Our target is GreA, a bacterial transcription elongation factor that helps RNA polymerase recover from backtracking. The site we are looking at combines a largely hydrophobic patch, built from strands, loops and a short stretch of helix, with a positively charged loop.

Here is the target sequence: MSTNYLTEEKLAEIKSQLNKLIDVERPQVLEELKYARSLGDLSENADYDSAKMRQEQLEKKISELEAILKNYEIIGKEGKKGGEDQKVVKIGSKVRVFHSLSNKEYTYEILGSLDADPAQFKISNESPIAKAILGKPVGGTHTVEGMRKSCYVKILEIF

And here is the starting design, a 77-residue minibinder: GEYEEYIPMGKGLIPRSELDDIVDIYAPLIPPNHSAEFELEENIYLRITVLPDRITYAVIDENKPDYEEYELSGYKR

Predicted starting complex, target first:
Amino acid sequence: MSTNYLTEEKLAEIKSQLNKLIDVERPQVLEELKYARSLGDLSENADYDSAKMRQEQLEKKISELEAILKNYEIIGKEGKKGGEDQKVVKIGSKVRVFHSLSNKEYTYEILGSLDADPAQFKISNESPIAKAILGKPVGGTHTVEGMRKSCYVKILEIF
Amino acid sequence: GEYEEYIPMGKGLIPRSELDDIVDIYAPLIPPNHSAEFELEENIYLRITVLPDRITYAVIDENKPDYEEYELSGYKR
Repeated sequence: MSTNYLTEEKLAEIKSQLNKLIDVERPQVLEELKYARSLGDLSENADYDSAKMRQEQLEKKISELEAILKNYEIIGKEGKKGGEDQKVVKIGSKVRVFHSLSNKEYTYEILGSLDADPAQFKISNESPIAKAILGKPVGGTHTVEGMRKSCYVKILEIF
Repeated sequence: GEYEEYIPMGKGLIPRSELDDIVDIYAPLIPPNHSAEFELEENIYLRITVLPDRITYAVIDENKPDYEEYELSGYKR
């Protein structure tokens, strides 16, 4: 069972989306189904088939969002403010690292899977880079696992 | 050395070894069982997919409908 890690902004977005699905879209689909059924023969009713498919997709989306809301943690709210104790990389951290394989510096933001966008260097806490540096302070050199070539990252700065 | 394979990219070709090196840099940003696309140049992306037993990639050209998928050579899990 993995916990979903969310920013406050993403949590609000998920709640708003869920409310719209439940309060607006679900009633609309139910009315579409009622109307389609009132037209008669369901076995050849394209409107009924279309509405039924929408209902199935809607209920699946609602279930997914409800599952997220049952098991999540707010990034940066786990007991203490980030940076109040020893500064280490946490979910929610923005970290500058030296990457040995490319011989370049990169800045990553470590987030939960729902907020991740690797192309923008917003990486999931489950990514190999994040696993190598989570929980570590500035100045360490850490092996990135799962690479075909040896790769190390050195933590240069935690913002 | 091995003979160099070239892969279509835009109007030209890129050596496979260069794409493999790029994949080495970006694949560790992707969690297991996920894909991501990285821009190589305007309208051309490198799609990298991390699977339990391999890493694959493709060069996606927004101006072309087809692409071929390749496995990252020498990958170990």

Every structure is computed, and every gain, loss or tie is an estimate rather than a measurement.

At the outset, the binder's first helix sets Pro28 and Leu29 against the patch, which includes GreA's Tyr108, Phe121, Ile123, Ile129 and Met147. From the same helix, Asp21 and Asp24 form salt bridges with the target's Arg148 and Lys149. Each candidate is made from the best design so far, the incumbent, and compared with it.

We begin with Leu29Val, which is predicted to weaken binding. Valine still meets the target's Tyr108 and Ile123 and picks up Pro118, but it gives up Phe121 and Ile129, while the binder's Ile30 slips off Pro118. The shorter side chain probably cannot span the patch, and we keep leucine.

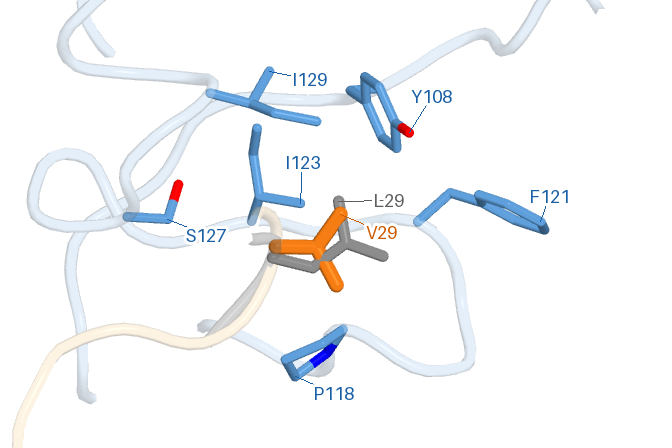
Leu29Val near GreA's Tyr108, Phe121, Ile123 and Ile129, with the old side chain gray, the new one orange and target residues blue. Each close-up shows one of several predicted models, with close polar atoms joined by dashes; the text follows the consensus of the predictions, so the two can differ.

Next come Ile30Trp and Phe38Tyr together, and predicted affinity is far lower. In the incumbent, loop residue Ile30 and strand residue Phe38 both rest on GreA's Pro118, with Phe38 also reaching Ala119. The candidate cannot be placed reliably on the target. Extra bulk may be the trouble, but we cannot single out either change.

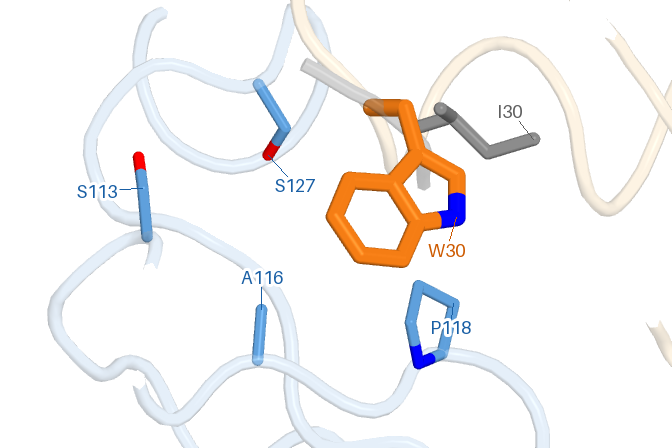
Ile30Trp, with the target's Ser113, Ala116, Pro118 and Ser127.

Pairing Asp20Glu with Ser73Arg is predicted to strengthen binding. Asp20, on the helix, only grazes the target's Arg148, whereas glutamate, one carbon longer, makes a salt bridge with it. Loop position 73 has a backbone hydrogen bond to Arg148 both before and after, and Ile30 loses its contact with GreA's Pro118. The new bridge is a plausible explanation, though the changes are not tested separately. Both go into the incumbent.

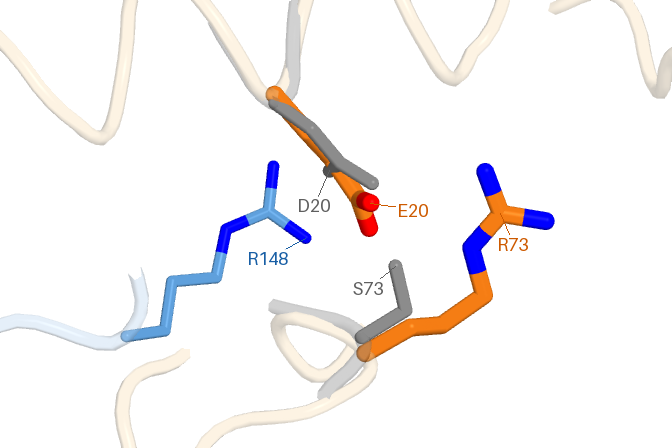
Asp20Glu and Ser73Arg around the target's Arg148.

With Pro31Gly, in the loop after the helix, the modelled interface improves. Proline lies against GreA's Ser124 and Glu126, which glycine hardly reaches. However, the binder's Pro32 now settles on Glu126 and Ile30 returns to Pro118, although Tyr26 leaves the target's Phe121. A more flexible backbone may let the neighbours sit better. We carry glycine forward.

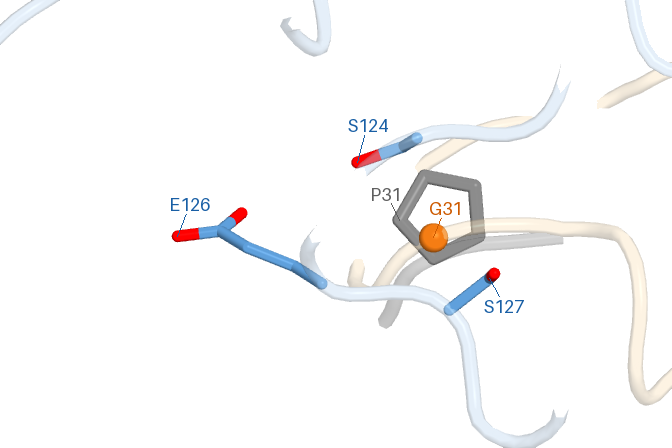
Pro31Gly beside GreA's Ser124, Glu126 and Ser127.

Now take Leu72Tyr with Gly74Asn, a pair that is expected to hurt. Tyrosine lies against the target's Arg148, as leucine does, and adds a hydrogen bond, while position 74 stays marginal. Binder Glu20 gains a backbone hydrogen bond to that arginine, and Arg73 loses its own. This trade does not clearly explain the decline, and the incumbent stands.

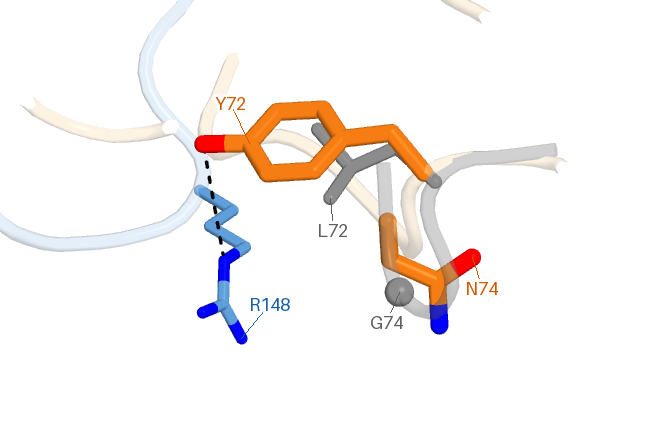
Leu72Tyr and Gly74Asn, shown with GreA's Arg148.

Back on the helix, Asp24Tyr plus Ile25Ser is predicted to diminish binding sharply. In the incumbent, Asp24 bridges to the target's Arg148 and Lys149, and Ile25 leans on its Ser102. The candidate has no trustworthy bound structure, so we can only suspect that removing both a negative charge and a hydrophobic contact costs too much.

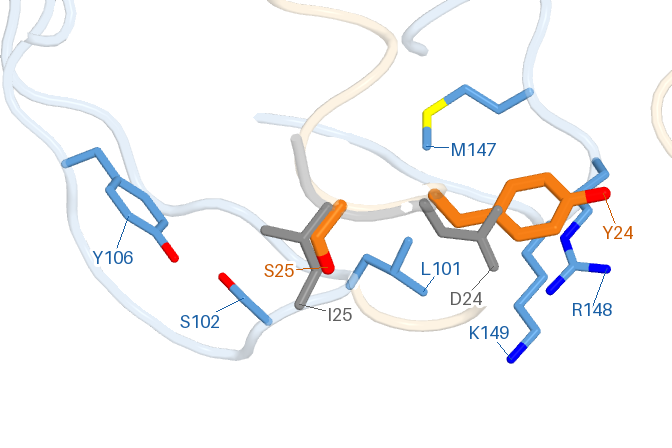
Asp24Tyr and Ile25Ser laid onto the earlier design's pose, near the target's Ser102, Arg148 and Lys149.

For Leu29Met, predicted affinity is higher. Methionine keeps leucine's contacts with GreA's Tyr108, Phe121 and Ile123, and adds Pro118. A long, flexible, unbranched side chain seems to follow this hydrophobic surface well, which fits the poorer showing of the short valine. Met29 joins the incumbent.

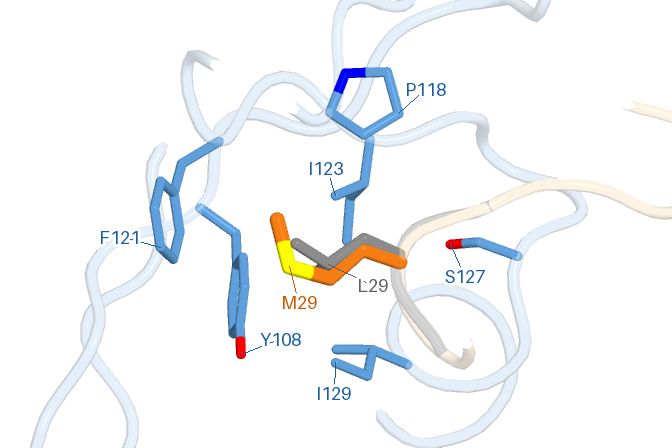
Leu29Met among GreA's Tyr108, Pro118, Phe121 and Ile123, with the old binder laid onto the new pose.

When Asp24Phe is made alone, the modelled interface deteriorates badly. Aspartate lies along the target's Arg148 and pairs with its charge; phenylalanine lies against Met147 and Lys149 instead. The binder's Glu20, Leu72 and Arg73 also lose interactions with Arg148. We can infer that Asp24 helps hold the arginine where those other residues can reach it.

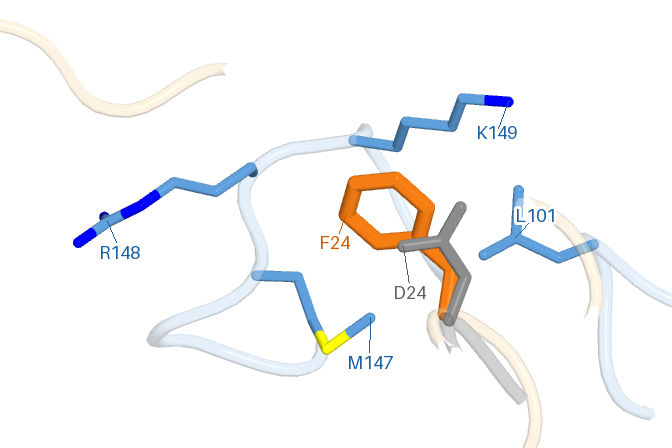
Asp24Phe, with the target's Leu101, Met147, Arg148 and Lys149.

Combining Asp24Phe with Gly31Ser is also predicted to weaken binding greatly. The ring takes up the same contacts, and the same interactions with GreA's Arg148 disappear. Serine merely brushes the target's Ser124 and offers no apparent compensation, so we keep neither change.

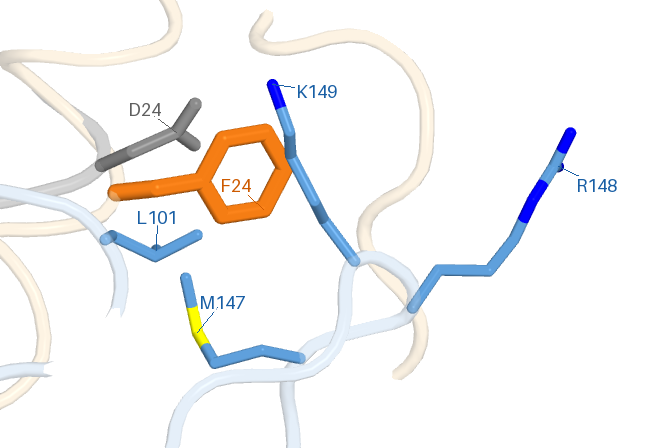
Asp24Phe in this candidate, near GreA's Met147, Arg148 and Lys149.

The next candidate carries Glu2Leu and Asp24Ser, and its predicted affinity is much lower. Position 2 has no lasting contact with GreA in either form. Ser24 cannot make the salt bridge and only skims the target's Leu101 and Arg148, while binder Pro28 comes away from target Pro128. Since serine is small, this suggests that the missing charge matters, beyond any problem of bulk, though Glu2Leu could contribute.

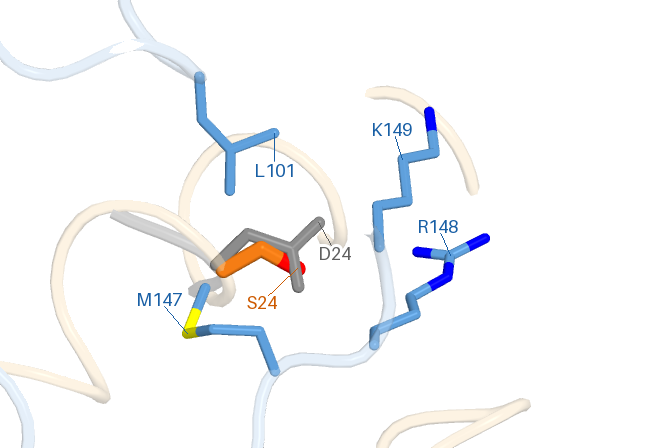
Asp24Ser beside the target's Leu101, Met147, Arg148 and Lys149.

Leu72Gln leaves predicted binding about the same. Glutamine rests against GreA's Arg148 just as leucine does, so this loop contact apparently does not require a strictly hydrophobic residue. The incumbent keeps Leu72.

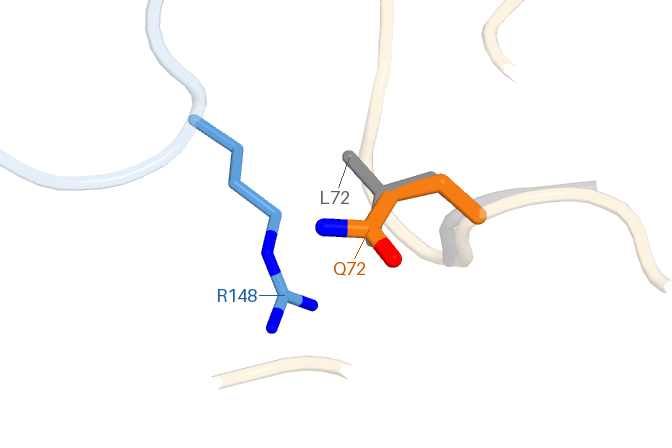
Leu72Gln next to the target's Arg148.

Lengthening a helix acid, with Asp21Glu, is expected to make little difference. Aspartate bridges to both Arg148 and Lys149 of the target, and glutamate only to Lys149. Perhaps the binder's Glu20 and Asp24 already satisfy the arginine. Asp21 stays.

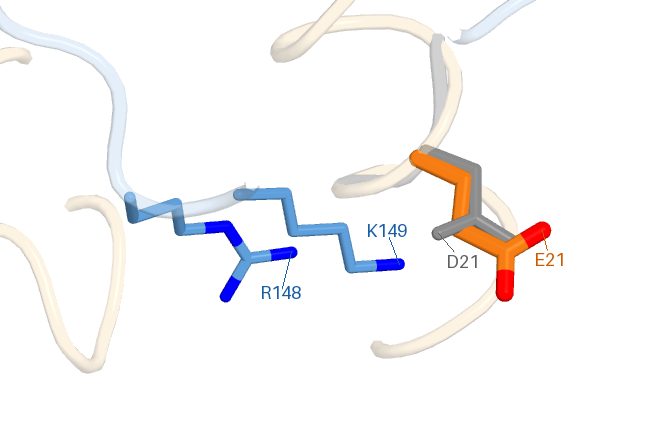
Asp21Glu, with GreA's Arg148 and Lys149.

Now consider Pro28Trp with Glu37Val, which is predicted to diminish binding severely. Proline sits on the target's Pro128, Ile129 and Met147. Tryptophan keeps the latter two and the backbone hydrogen bond with Ile129, and spreads onto His99, Leu101, Cys151 and Val153. Meanwhile, GreA's Arg148 loses its salt bridge with Glu20 and its hydrogen bond with Arg73. Strand position 37 remains at the fringe, near target Ala119. The large ring may displace the binder, though we cannot exclude an effect of the valine.

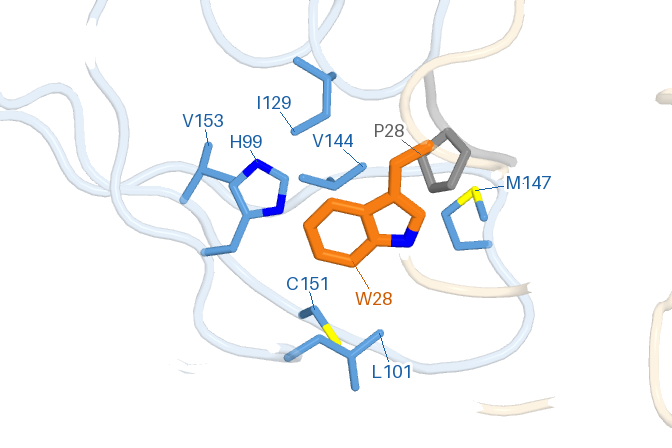
Pro28Trp among the target's His99, Leu101, Ile129, Met147, Cys151 and Val153.

On its own, Pro28Met is expected to hurt. It too preserves the backbone hydrogen bond, and it trades GreA's Pro128 for Leu101 and Cys151. Its neighbour Met29 exchanges the target's Pro118 for Tyr106. Taken together, the candidates at position 28 suggest that proline's compact fit is worth more than a longer reach, and we retain it.

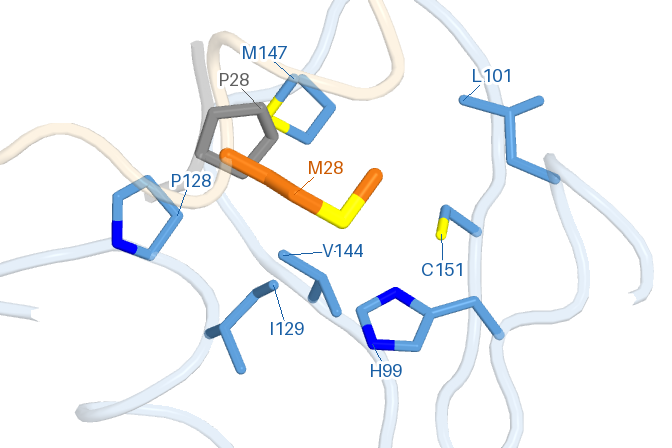
Pro28Met near GreA's Leu101, Pro128, Ile129, Met147 and Cys151.

With Met29Trp, predicted affinity is essentially unchanged. Tryptophan keeps the target's Tyr108, Pro118 and Phe121, swaps Ile123 for Tyr106, and forms a hydrogen bond to Tyr108. Binder Ile25 also gains a contact with target Leu101. There seems to be room here for a large ring, but no net benefit, so methionine remains.

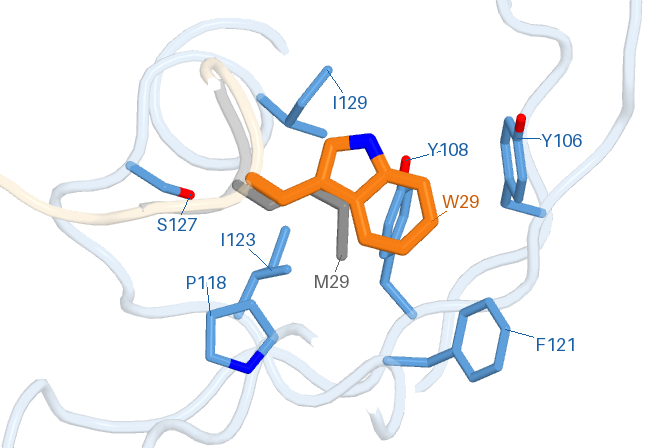
Met29Trp, with the target's Tyr106, Tyr108, Pro118, Phe121 and Ile123.

Near the binder's N-terminus, Glu2Ile is predicted to be roughly neutral. Neither side chain engages GreA consistently, and we leave Glu2 in place. This tolerance makes Asp24Ser the likelier cause of the earlier drop with Glu2Leu, although isoleucine is not quite leucine.

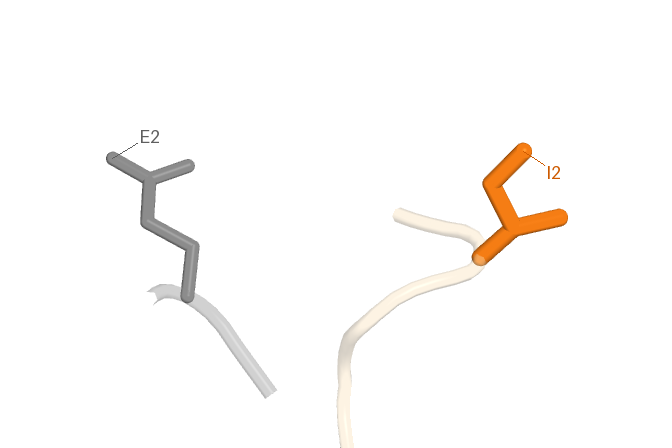
Glu2Ile, with the old binder laid onto the new pose and no target residue close enough to draw.

The best design overall therefore carries Asp20Glu, Leu29Met, Pro31Gly and Ser73Arg. Its interface is modelled with confidence, and its predicted affinity is far higher than that of the starting design.

Here is its sequence: GEYEEYIPMGKGLIPRSELEDIVDIYAPMIGPNHSAEFELEENIYLRITVLPDRITYAVIDENKPDYEEYELRGYKR

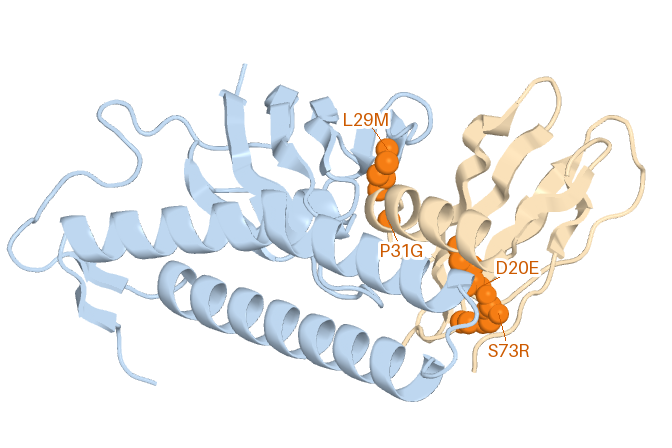
The whole final complex, with GreA pale blue, the binder pale orange and the side chains that differ from the start as orange spheres.

So what does GreA want from a binder? At its charged loop, the predictions favor acidic side chains at binder positions 20, 21 and 24, facing Arg148 and Lys149, with support from packing at 72 and a backbone hydrogen bond at 73. Position 21 accepts either acid, and 72 accepts leucine or glutamine, but every candidate that replaces Asp24 is expected to bind far more weakly.

At the hydrophobic patch, they favor a compact proline at binder position 28, whose backbone pairs with target Ile129, and a long hydrophobic side chain at 29, where methionine and tryptophan do about equally well. Glycine suits position 31, with Ile30 and Phe38 left in place over GreA's Pro118. They argue against shortening 29, enlarging 28, or enlarging 30 and 38 together, and against new contacts that come at the expense of the network around the target's Arg148.